Researcher: How does a small helical protein grip a surface where acidic and basic side chains lie among exposed hydrophobic ones? It has to cover the greasy patches without stranding a charge. That is the problem on the DUF1722 domain-containing protein from Peptoniphilus, and we have a 63-residue minibinder to start from.

Target: MNTFKRIEINLLEKFGVSEKSFEKLDNFEKRKIVTKIFLIEELEEIKNNKRQLSELIKFHARNKYLYFCYDINKKDELGRIIANSKSKNLEKVFEDYKKVLLEILDEPITKGRAVNAYFHIFGYFRSDLSEDEKADYFRIINEFEKTNISDFEIRNKLFEFSKNIKKNIFQTSSY

Starting binder: MIEKLKELIKQYKNGEISGDDLYYLMKKEIRDSGTTDPFELSEARILLRRGIQYIALDEIENS

The two are predicted to dock like this:
């Protein structure tokens, strides 16, 4: 077993998941576990070794569309933790964020719910997208629904849409 | 170091290197950089973990 595979097994064990139980899961459930592990590891890395509110804000912006797939209300709670954080102890802010994030990631969502959530999220961007961007987004969701690909491409596309809308807003001087 | 790690991830995503090569080359780049800056090392660890995550998700897809 190469070093990479050993690292993967060690991470599963850290989160209380045996290799045997993991291998029996379908691909969507496997991806949920992998996603949880790496999100929590990255949050702990930021908390322990960067120790800056700005890094938590960046972490949130990168992942908030994933949170929509799980629980919109708790996604909004995470946003409020950040919005109210300036007056609070930074360690406490990270602890509060992690607690709610774990509640989100432990929710039993299905692939069908994730597909529906990504379609719903599209509604926030629809009026600002070109016909080509809309078609490409629907192509990616359809591939996610029909095949075993991850939803990383969907989330990356949504993040790019949010940046493009901000660029258009910042180009108000062209009026 | 950081820009090289990002480049290695792009090469993996483009199919230019394998997952084993990505992991090995990223570890080598971090080791050979000689940096002691905790913030830069933390950024490098985040990128390494993202590379590992991409490999793991691709292995799930292809299993």
């Amino acid at each position: 077993m190469n070093t990479f595979k050993r690292i993967e097994i060690n991470l599963l064990e850290k989160f209380g998941v045996s290799e045997k139980s993991f291998e029996k899961l379908d691909n969507f459930e496997k991806r949920k576990i992998v996603t949880k592990i790496f999100l929590i590891e990255e949050l702990e890395e930021i908390k322990n070794n960067k120790r800056q509110l700005s890094e938590l804000i960046k972490f949130h912006a990168r992942n908030k569309y994933l949170y929509f797939c799980y629980d919109i209300n708790k996604k909004d709670e995470l946003g409020r933790i950040i919005a109210n954080s300036k007056s609070k102890n930074l360690e406490k802010v990270f602890e509060d964020y992690k607690k709610v994030l774990l509640e989100i990631l432990d929710e039993p969502i299905t692939k069908g719910r994730a597909v529906n959530a990504y379609f719903h999220i599209f509604g926030y961007f629809r009026s600002d997208l070109s016909e080509d961007e809309k078609a490409d987004y629907f192509r990616i969701i359809n591939e996610f629904e029909k095949t075993n690909i991850s939803d990383f491409e969907i989330r990356n596309k949504l993040f790019e849409f949010s940046k493009n809308i901000k660029k258009n807003i910042f180009q108000t001087s062209s009026y | 170091m950081i820009e090289k790690l990002k480049e290695l991830i792009k090469q993996y995503k483009n199919g230019e290197i394998s997952g084993d090569d990505l992991y090995y080359l990223m570890k080598k780049e971090i080791r050979d950089s000689g940096t002691t800056d905790p913030f830069e090392l933390s950024e490098a660890r985040i990128l390494l973990r993202r590379g590992i995550q991409y490999i793991a998700l691709d292995e799930i897809e292809n299993s």

Modeller: All structures and effects here come from computation, and none has been confirmed by experiment. The binder's third helix makes most of the contact. Its R45, R49 and R50 pair with the target's E45 and E42, while I52, Y54, I55, L57 and I60 lie along a stretch that includes the target's F4, V34, F38 and F152. Each mutant is compared with the best binder so far, the working design.

Researcher: How does the S42E substitution alter the binder's interaction with the target?

Modeller: The predicted interaction is greatly diminished, so the starting binder stays. S42 hydrogen bonds to the target's E45 and rests against its K50. With glutamate there, no reliable bound arrangement emerges. A likely reason is that a small hydrogen bond donor gives way to a longer, negative side chain beside another carboxylate.

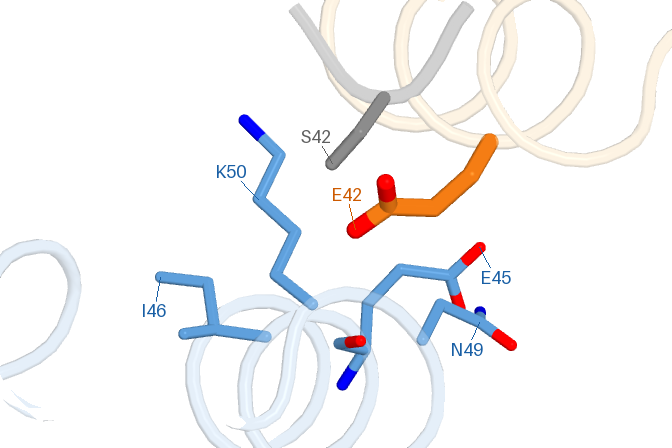
S42E near the target's E45 and K50, with the old side chain in gray, the new one in orange and target residues in blue. Throughout, dashed lines are the polar contacts of just the one model drawn; the description keeps to bonds found in a majority of the models.

Researcher: Does L57Y do anything to binding?

Modeller: Yes, it is predicted to strengthen it, and this becomes the working design. Leucine lies against the target's R31, V34 and F152. Tyrosine keeps R31 and V34, trades F152 for Y175 and hydrogen bonds to T35. The binder's D20, I55 and A56 also gain contacts at the target's T3 and F4. This partly polar site may favor a residue that can hydrogen bond.

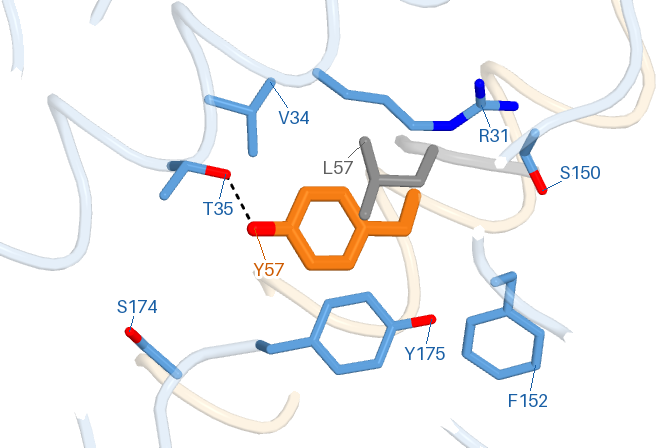
L57Y among the target's R31, V34, T35, F152 and Y175.

Researcher: Any binding penalty from I60M?

Modeller: Yes, a large predicted penalty, so isoleucine stays. Both residues make a backbone hydrogen bond to the target's N27 and lean on its K30 and R31, but methionine's packing moves from N27 to V34. A compact, branched side chain may fit better than a long, flexible one, though so small a contact change hardly explains the size of the loss.

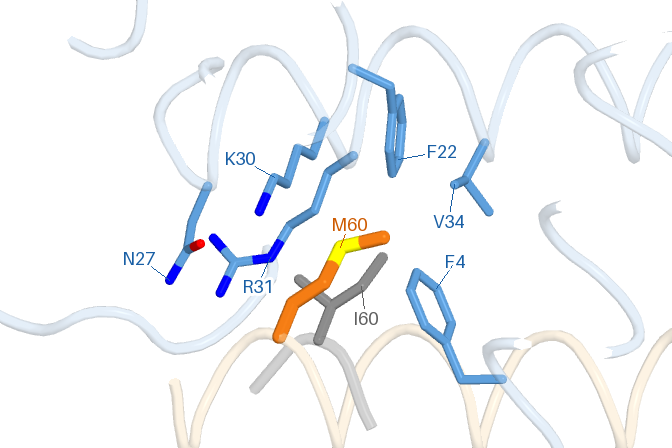
I60M beside the target's N27, K30, R31 and V34.

Researcher: Quick check on Y57S: gain, loss or wash?

Modeller: A wash in the prediction, and Y57 is kept. Serine gives up the target's V34, Y175 and T35, but hydrogen bonds to R31 through both side chain and backbone and touches F152. So neither the ring nor the bond to T35 appears essential. Tyrosine and serine share a hydroxyl that leucine lacks, which may be what counts here.

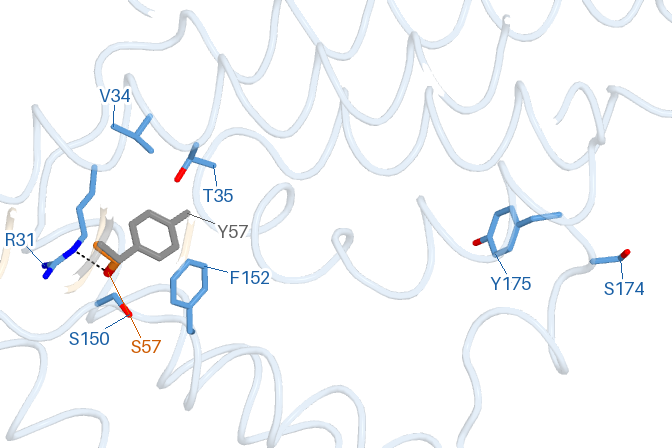
Y57S with the target's R31, V34, T35, F152 and Y175.

Researcher: Would you expect E59S to help the binder engage the target?

Modeller: No, predicted engagement seems unaffected, and E59 remains. The glutamate hydrogen bonds to the backbone of the target's T3 and F4, whereas serine only grazes F4. Those bonds may be worth little because water can satisfy the same groups.

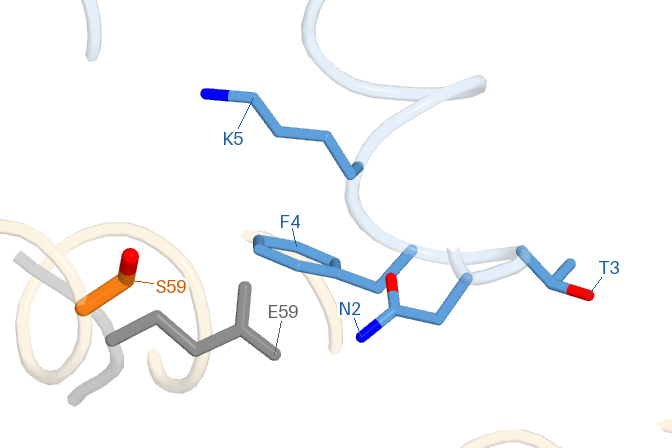
E59S near the target's T3 and F4.

Researcher: Would one anticipate weaker binding from Y23N?

Modeller: No, comparable binding is anticipated, and the working design is unchanged. Y23, on the binder's second helix, covers the target's T3 and I7, while asparagine finds no lasting partner. That patch of packing seems dispensable.

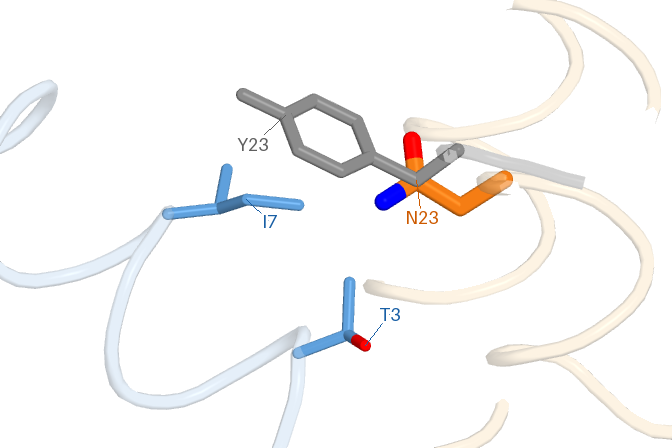
Y23N beside the target's T3 and I7.

Researcher: How do E43D, I55Y and E61D together alter the interaction?

Modeller: The predicted interaction is enhanced, and all three enter the working design. D43 keeps the salt bridge to the target's K50 and no longer sits close to its like-charged E55. Y55 leaves the target's T3 to lie across N2, F4 and K5, with a hydrogen bond to N2. D61 keeps the salt bridge to the target's R31 but loses a hydrogen bond to S150. Less repulsion and broader packing are both plausible causes, but no single substitution can take the credit.

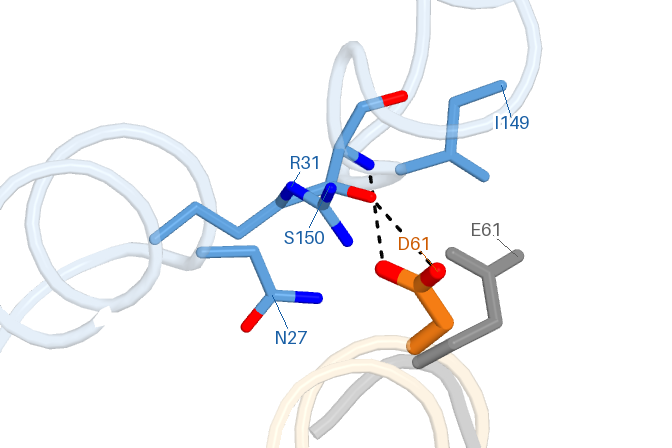
E61D near the target's R31 and S150.

Researcher: Does combining K6M and T36D do anything to binding?

Modeller: Not really. It is predicted to be neutral, and neither is kept. K6, on the binder's first helix, has no persistent target contact, and methionine only brushes the target's I169. The binder's loop position 36 makes no stable contact as either residue, so there is probably little to gain or lose.

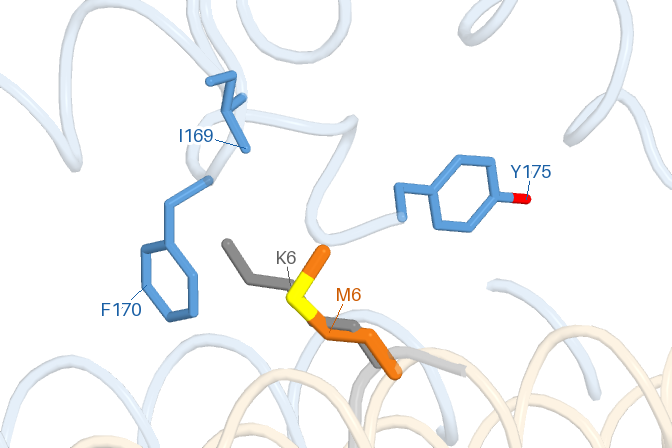
K6M with the target's I169, F170 and Y175.

Researcher: Any binding penalty from Q53G?

Modeller: None is predicted, and no bonus either, so Q53 stays. Glutamine rests on the target's F38, while glycine barely reaches V34 and F38. Losing a whole side chain this cheaply suggests that its packing contributes little.

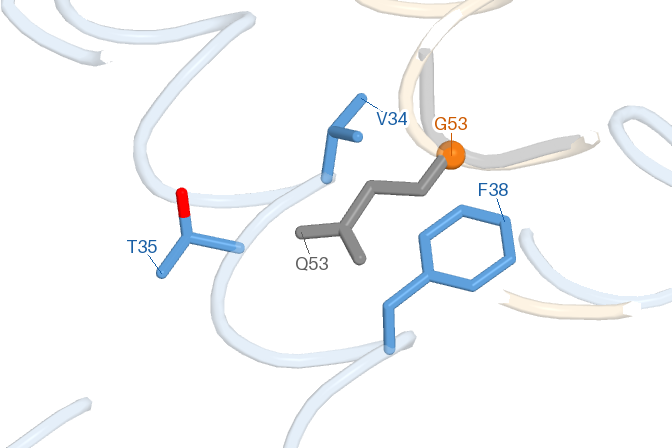
Q53G facing the target's V34, T35 and F38.

Researcher: And K6M by itself: gain, loss or wash?

Modeller: A predicted wash, so lysine stays. Neither side chain holds a lasting contact with the target, which agrees with the neutral result alongside T36D.

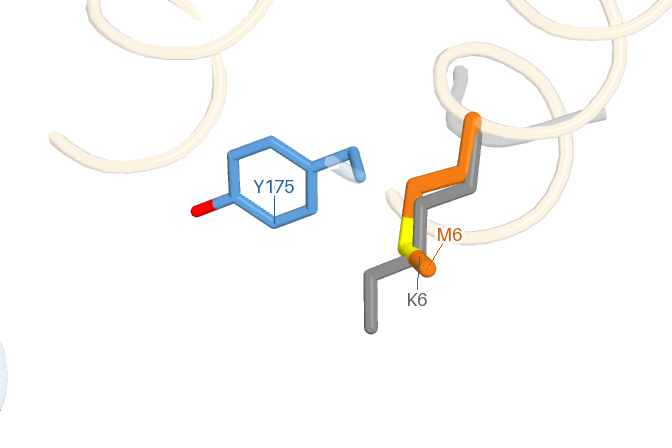
K6M with the target's Y175.

Researcher: Would you expect D20Y with D61Y to help engagement?

Modeller: No, the pair is predicted to hinder it and is dropped. D20 touches the target's N2, whereas Y20 has no regular partner. Y61 exchanges the salt bridge with the target's R31 for packing on N148 and I149, and the binder's Y55 also loses contact with N2 and K5. Giving up the charge pair could be costly, but the two substitutions cannot be separated here.

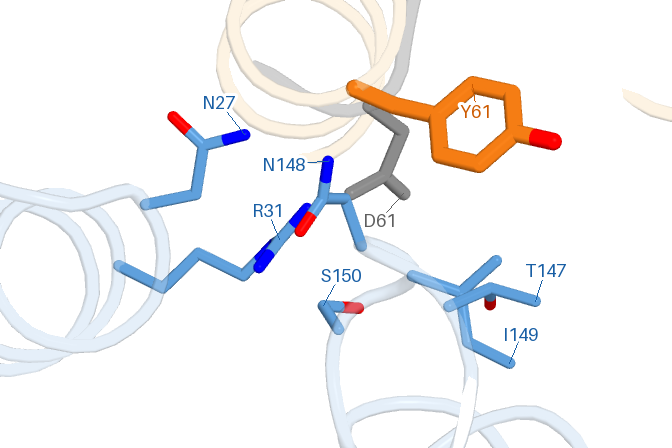
D61Y near the target's R31, N148 and I149.

Researcher: Would one anticipate weaker binding from R50K with G51L?

Modeller: Yes, much weaker binding is anticipated, and the working design stands. R50 forms a salt bridge with the target's E42, despite the like charge of its R62 nearby. Lysine keeps the positive charge but settles on no partner. L51 presses on the target's F4, which glycine scarcely touched. The binder shifts, and its Y54 loses the target's F152. The shorter cation, the added bulk or both could be responsible.

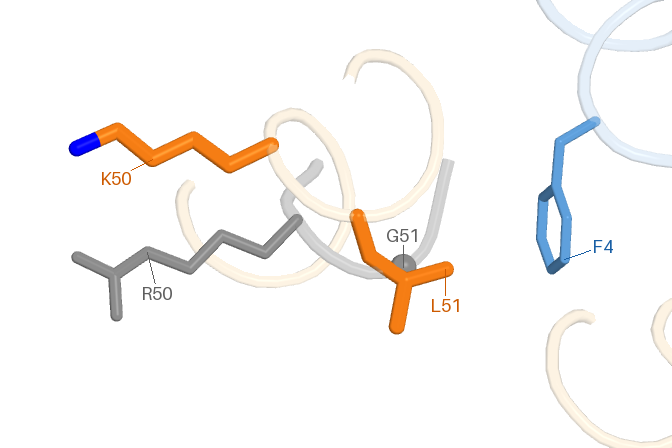
R50K and G51L with the target's F4, the old binder laid onto the new pose.

Researcher: How do Q53G and Y55I together alter the interaction?

Modeller: The predicted interaction is enhanced, and both are carried forward. G53 gives up glutamine's packing on the target's F38 and just skims V34, F38 and Y175. I55 keeps the target's F4 but releases N2 and K5. Meanwhile the binder's D43, I46 and L47 all gain packing on the target's F170, so contact moves from the target's N-terminus toward its C-terminal loop. Q53G alone was neutral, which points to the return of isoleucine or to the combination. It also shows that the earlier gain can be built on without Y55.

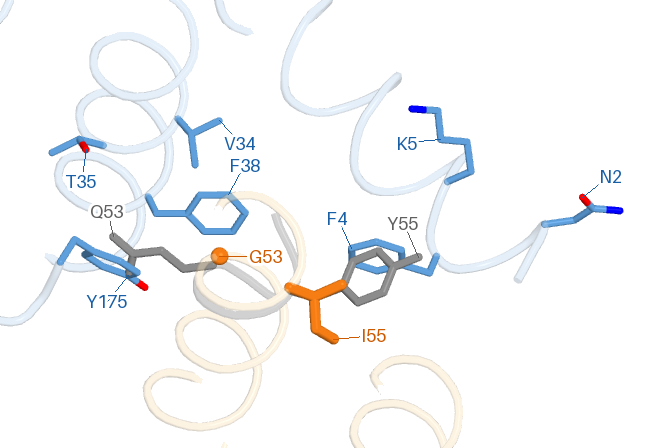
Y55I and Q53G with the target's N2, F4, K5, V34, F38 and Y175.

Researcher: Does R49F with R50Y do anything to binding?

Modeller: Yes, it is predicted to weaken it severely, and both arginines stay. R49 forms salt bridges with the target's E41 and E45. R50 pairs with its E42 and, in this working design, also hydrogen bonds to I169, S174 and Y175. The mutant has no dependable binding pose, probably because aromatic rings cannot supply the countercharge for that acidic patch.

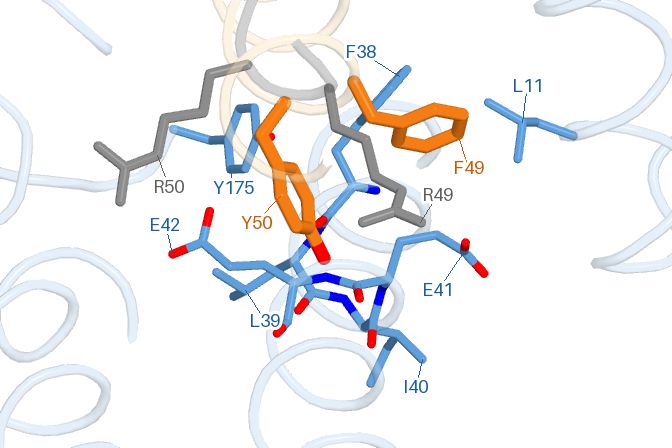
R49F and R50Y near the target's F38, E41, E42 and Y175, the mutant laid onto the earlier design's pose.

Researcher: Any binding penalty from D43E, I46L and L47R together?

Modeller: Yes, a heavy predicted penalty, so none is adopted. The binder's E43 still pairs with the target's K50, and L46 still lies on its E42 and E45, but both lose F170. L47 covers the target's I169 and F170, while arginine makes no sustained contact. The binder's Y54 also loses F152 and Y175. Uncovering the hydrophobic loop residues is a reasonable explanation, though the blame cannot be assigned to one substitution.

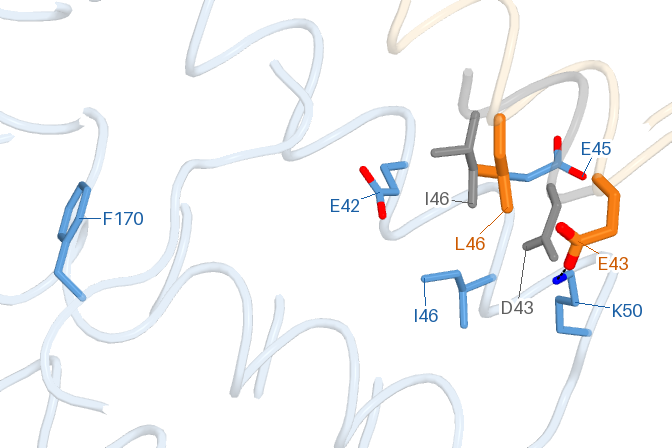
I46L and D43E with the target's E42, E45, K50 and F170.

Researcher: R50Y alone: gain, loss or wash?

Modeller: A large predicted loss, so R50 stays. Tyrosine hydrogen bonds to the target's E42 and R62, but the salt bridge disappears, as do arginine's bonds to I169, S174 and Y175. The binder's D43 and I46 also come off F170. Arginine's long, charged side chain, with its many hydrogen bond donors, seems to tie the acidic patch to the loop. That would fit the lysine-containing mutant faring badly too.

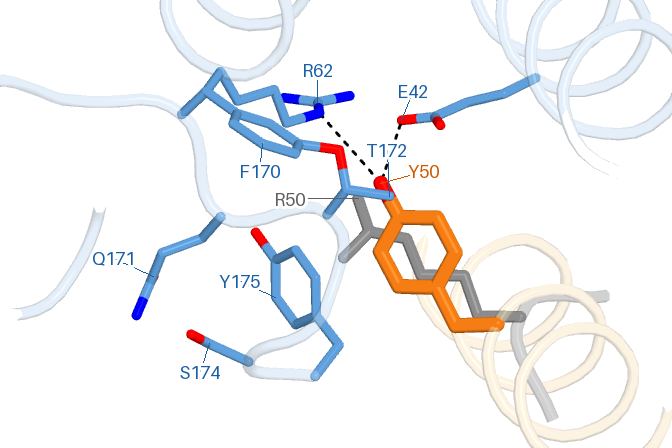
R50Y among the target's E42, R62, F170, S174 and Y175.

Researcher: Would you expect D20V to help engagement?

Modeller: No, it is predicted to hinder it greatly, and aspartate is kept. D20 has no fixed partner in the working design. Valine packs on the target's F4, but with the binder in a different pose. A hydrophobic residue here may favor a poorer arrangement, though the local contacts do not settle the cause.

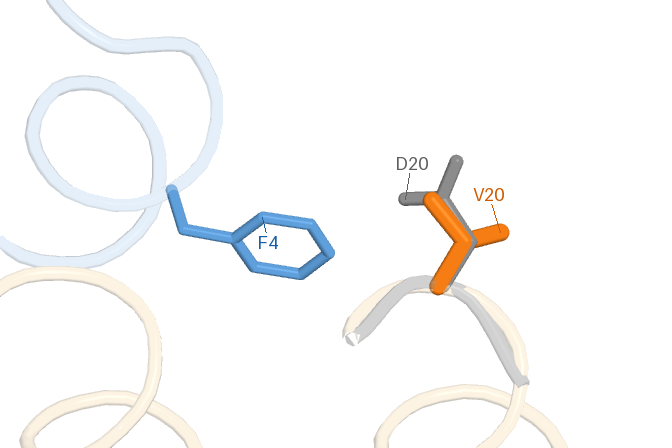
D20V with the target's F4, the old binder laid onto the new pose.

Researcher: Would one anticipate weaker binding from K10D, S42E and I55L together?

Modeller: Yes, far weaker binding is anticipated, and the mutant is set aside. In the working design, K10 has no regular target contact, S42 hydrogen bonds to the target's E45, and I55 rests on its F4. The mutant yields no trustworthy complex. S42E did the same alone in the starting binder, so it may be enough here, and we learn little about the other two.

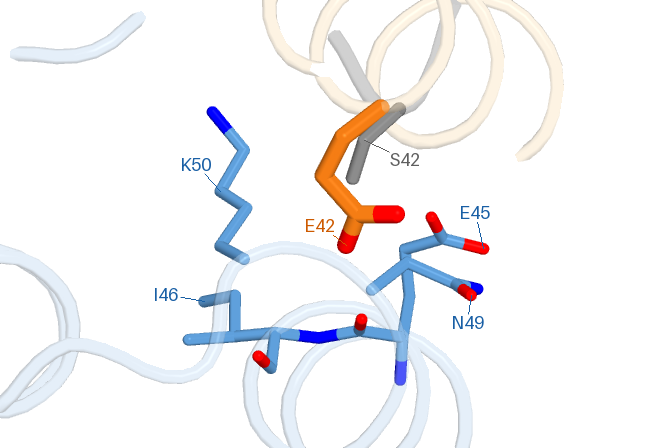
S42E near the target's E45 and K50, the mutant laid onto the earlier design's pose.

Researcher: Which design comes out best overall?

Modeller: The one carrying E43D, Q53G, L57Y and E61D, with position 55 back at its original isoleucine. It is predicted to bind far better than the start, and its interface is modelled with confidence.

Final binder: MIEKLKELIKQYKNGEISGDDLYYLMKKEIRDSGTTDPFELSDARILLRRGIGYIAYDEIDNS

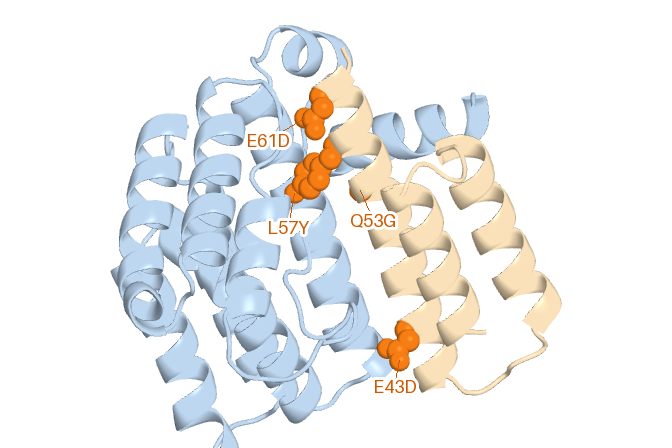
The whole final complex, with the target in pale blue, the binder in pale orange and side chains that differ from the start as orange spheres.

Researcher: So what does this target want from a binder?

Modeller: The predictions favor a helix that meets the target's acidic E41, E42 and E45 with arginines at binder positions 45, 49 and 50 and a small hydrogen bond donor at 42. The evidence is most direct for R50 and S42. On either side, the binder's D43 and D61 pair with the target's K50 and R31.

They also favor branched hydrophobic residues: the binder's I46 on the target's F170, L47 on I169 and F170, I55 on F4, and I60 against N27, K30 and R31. Of these, only I60 was changed alone. Binder position 57 does well with a hydroxyl, from either tyrosine or serine, while 6, 23, 36, 53 and 59 tolerated the substitutions tried.

On the binder, the predictions argue against glutamate at 42, replacing R50, methionine at 60, valine at 20, and combinations that uncover the target's F170. A new contact is no guarantee of better predicted binding if it comes with a shifted pose or a lost charge pair.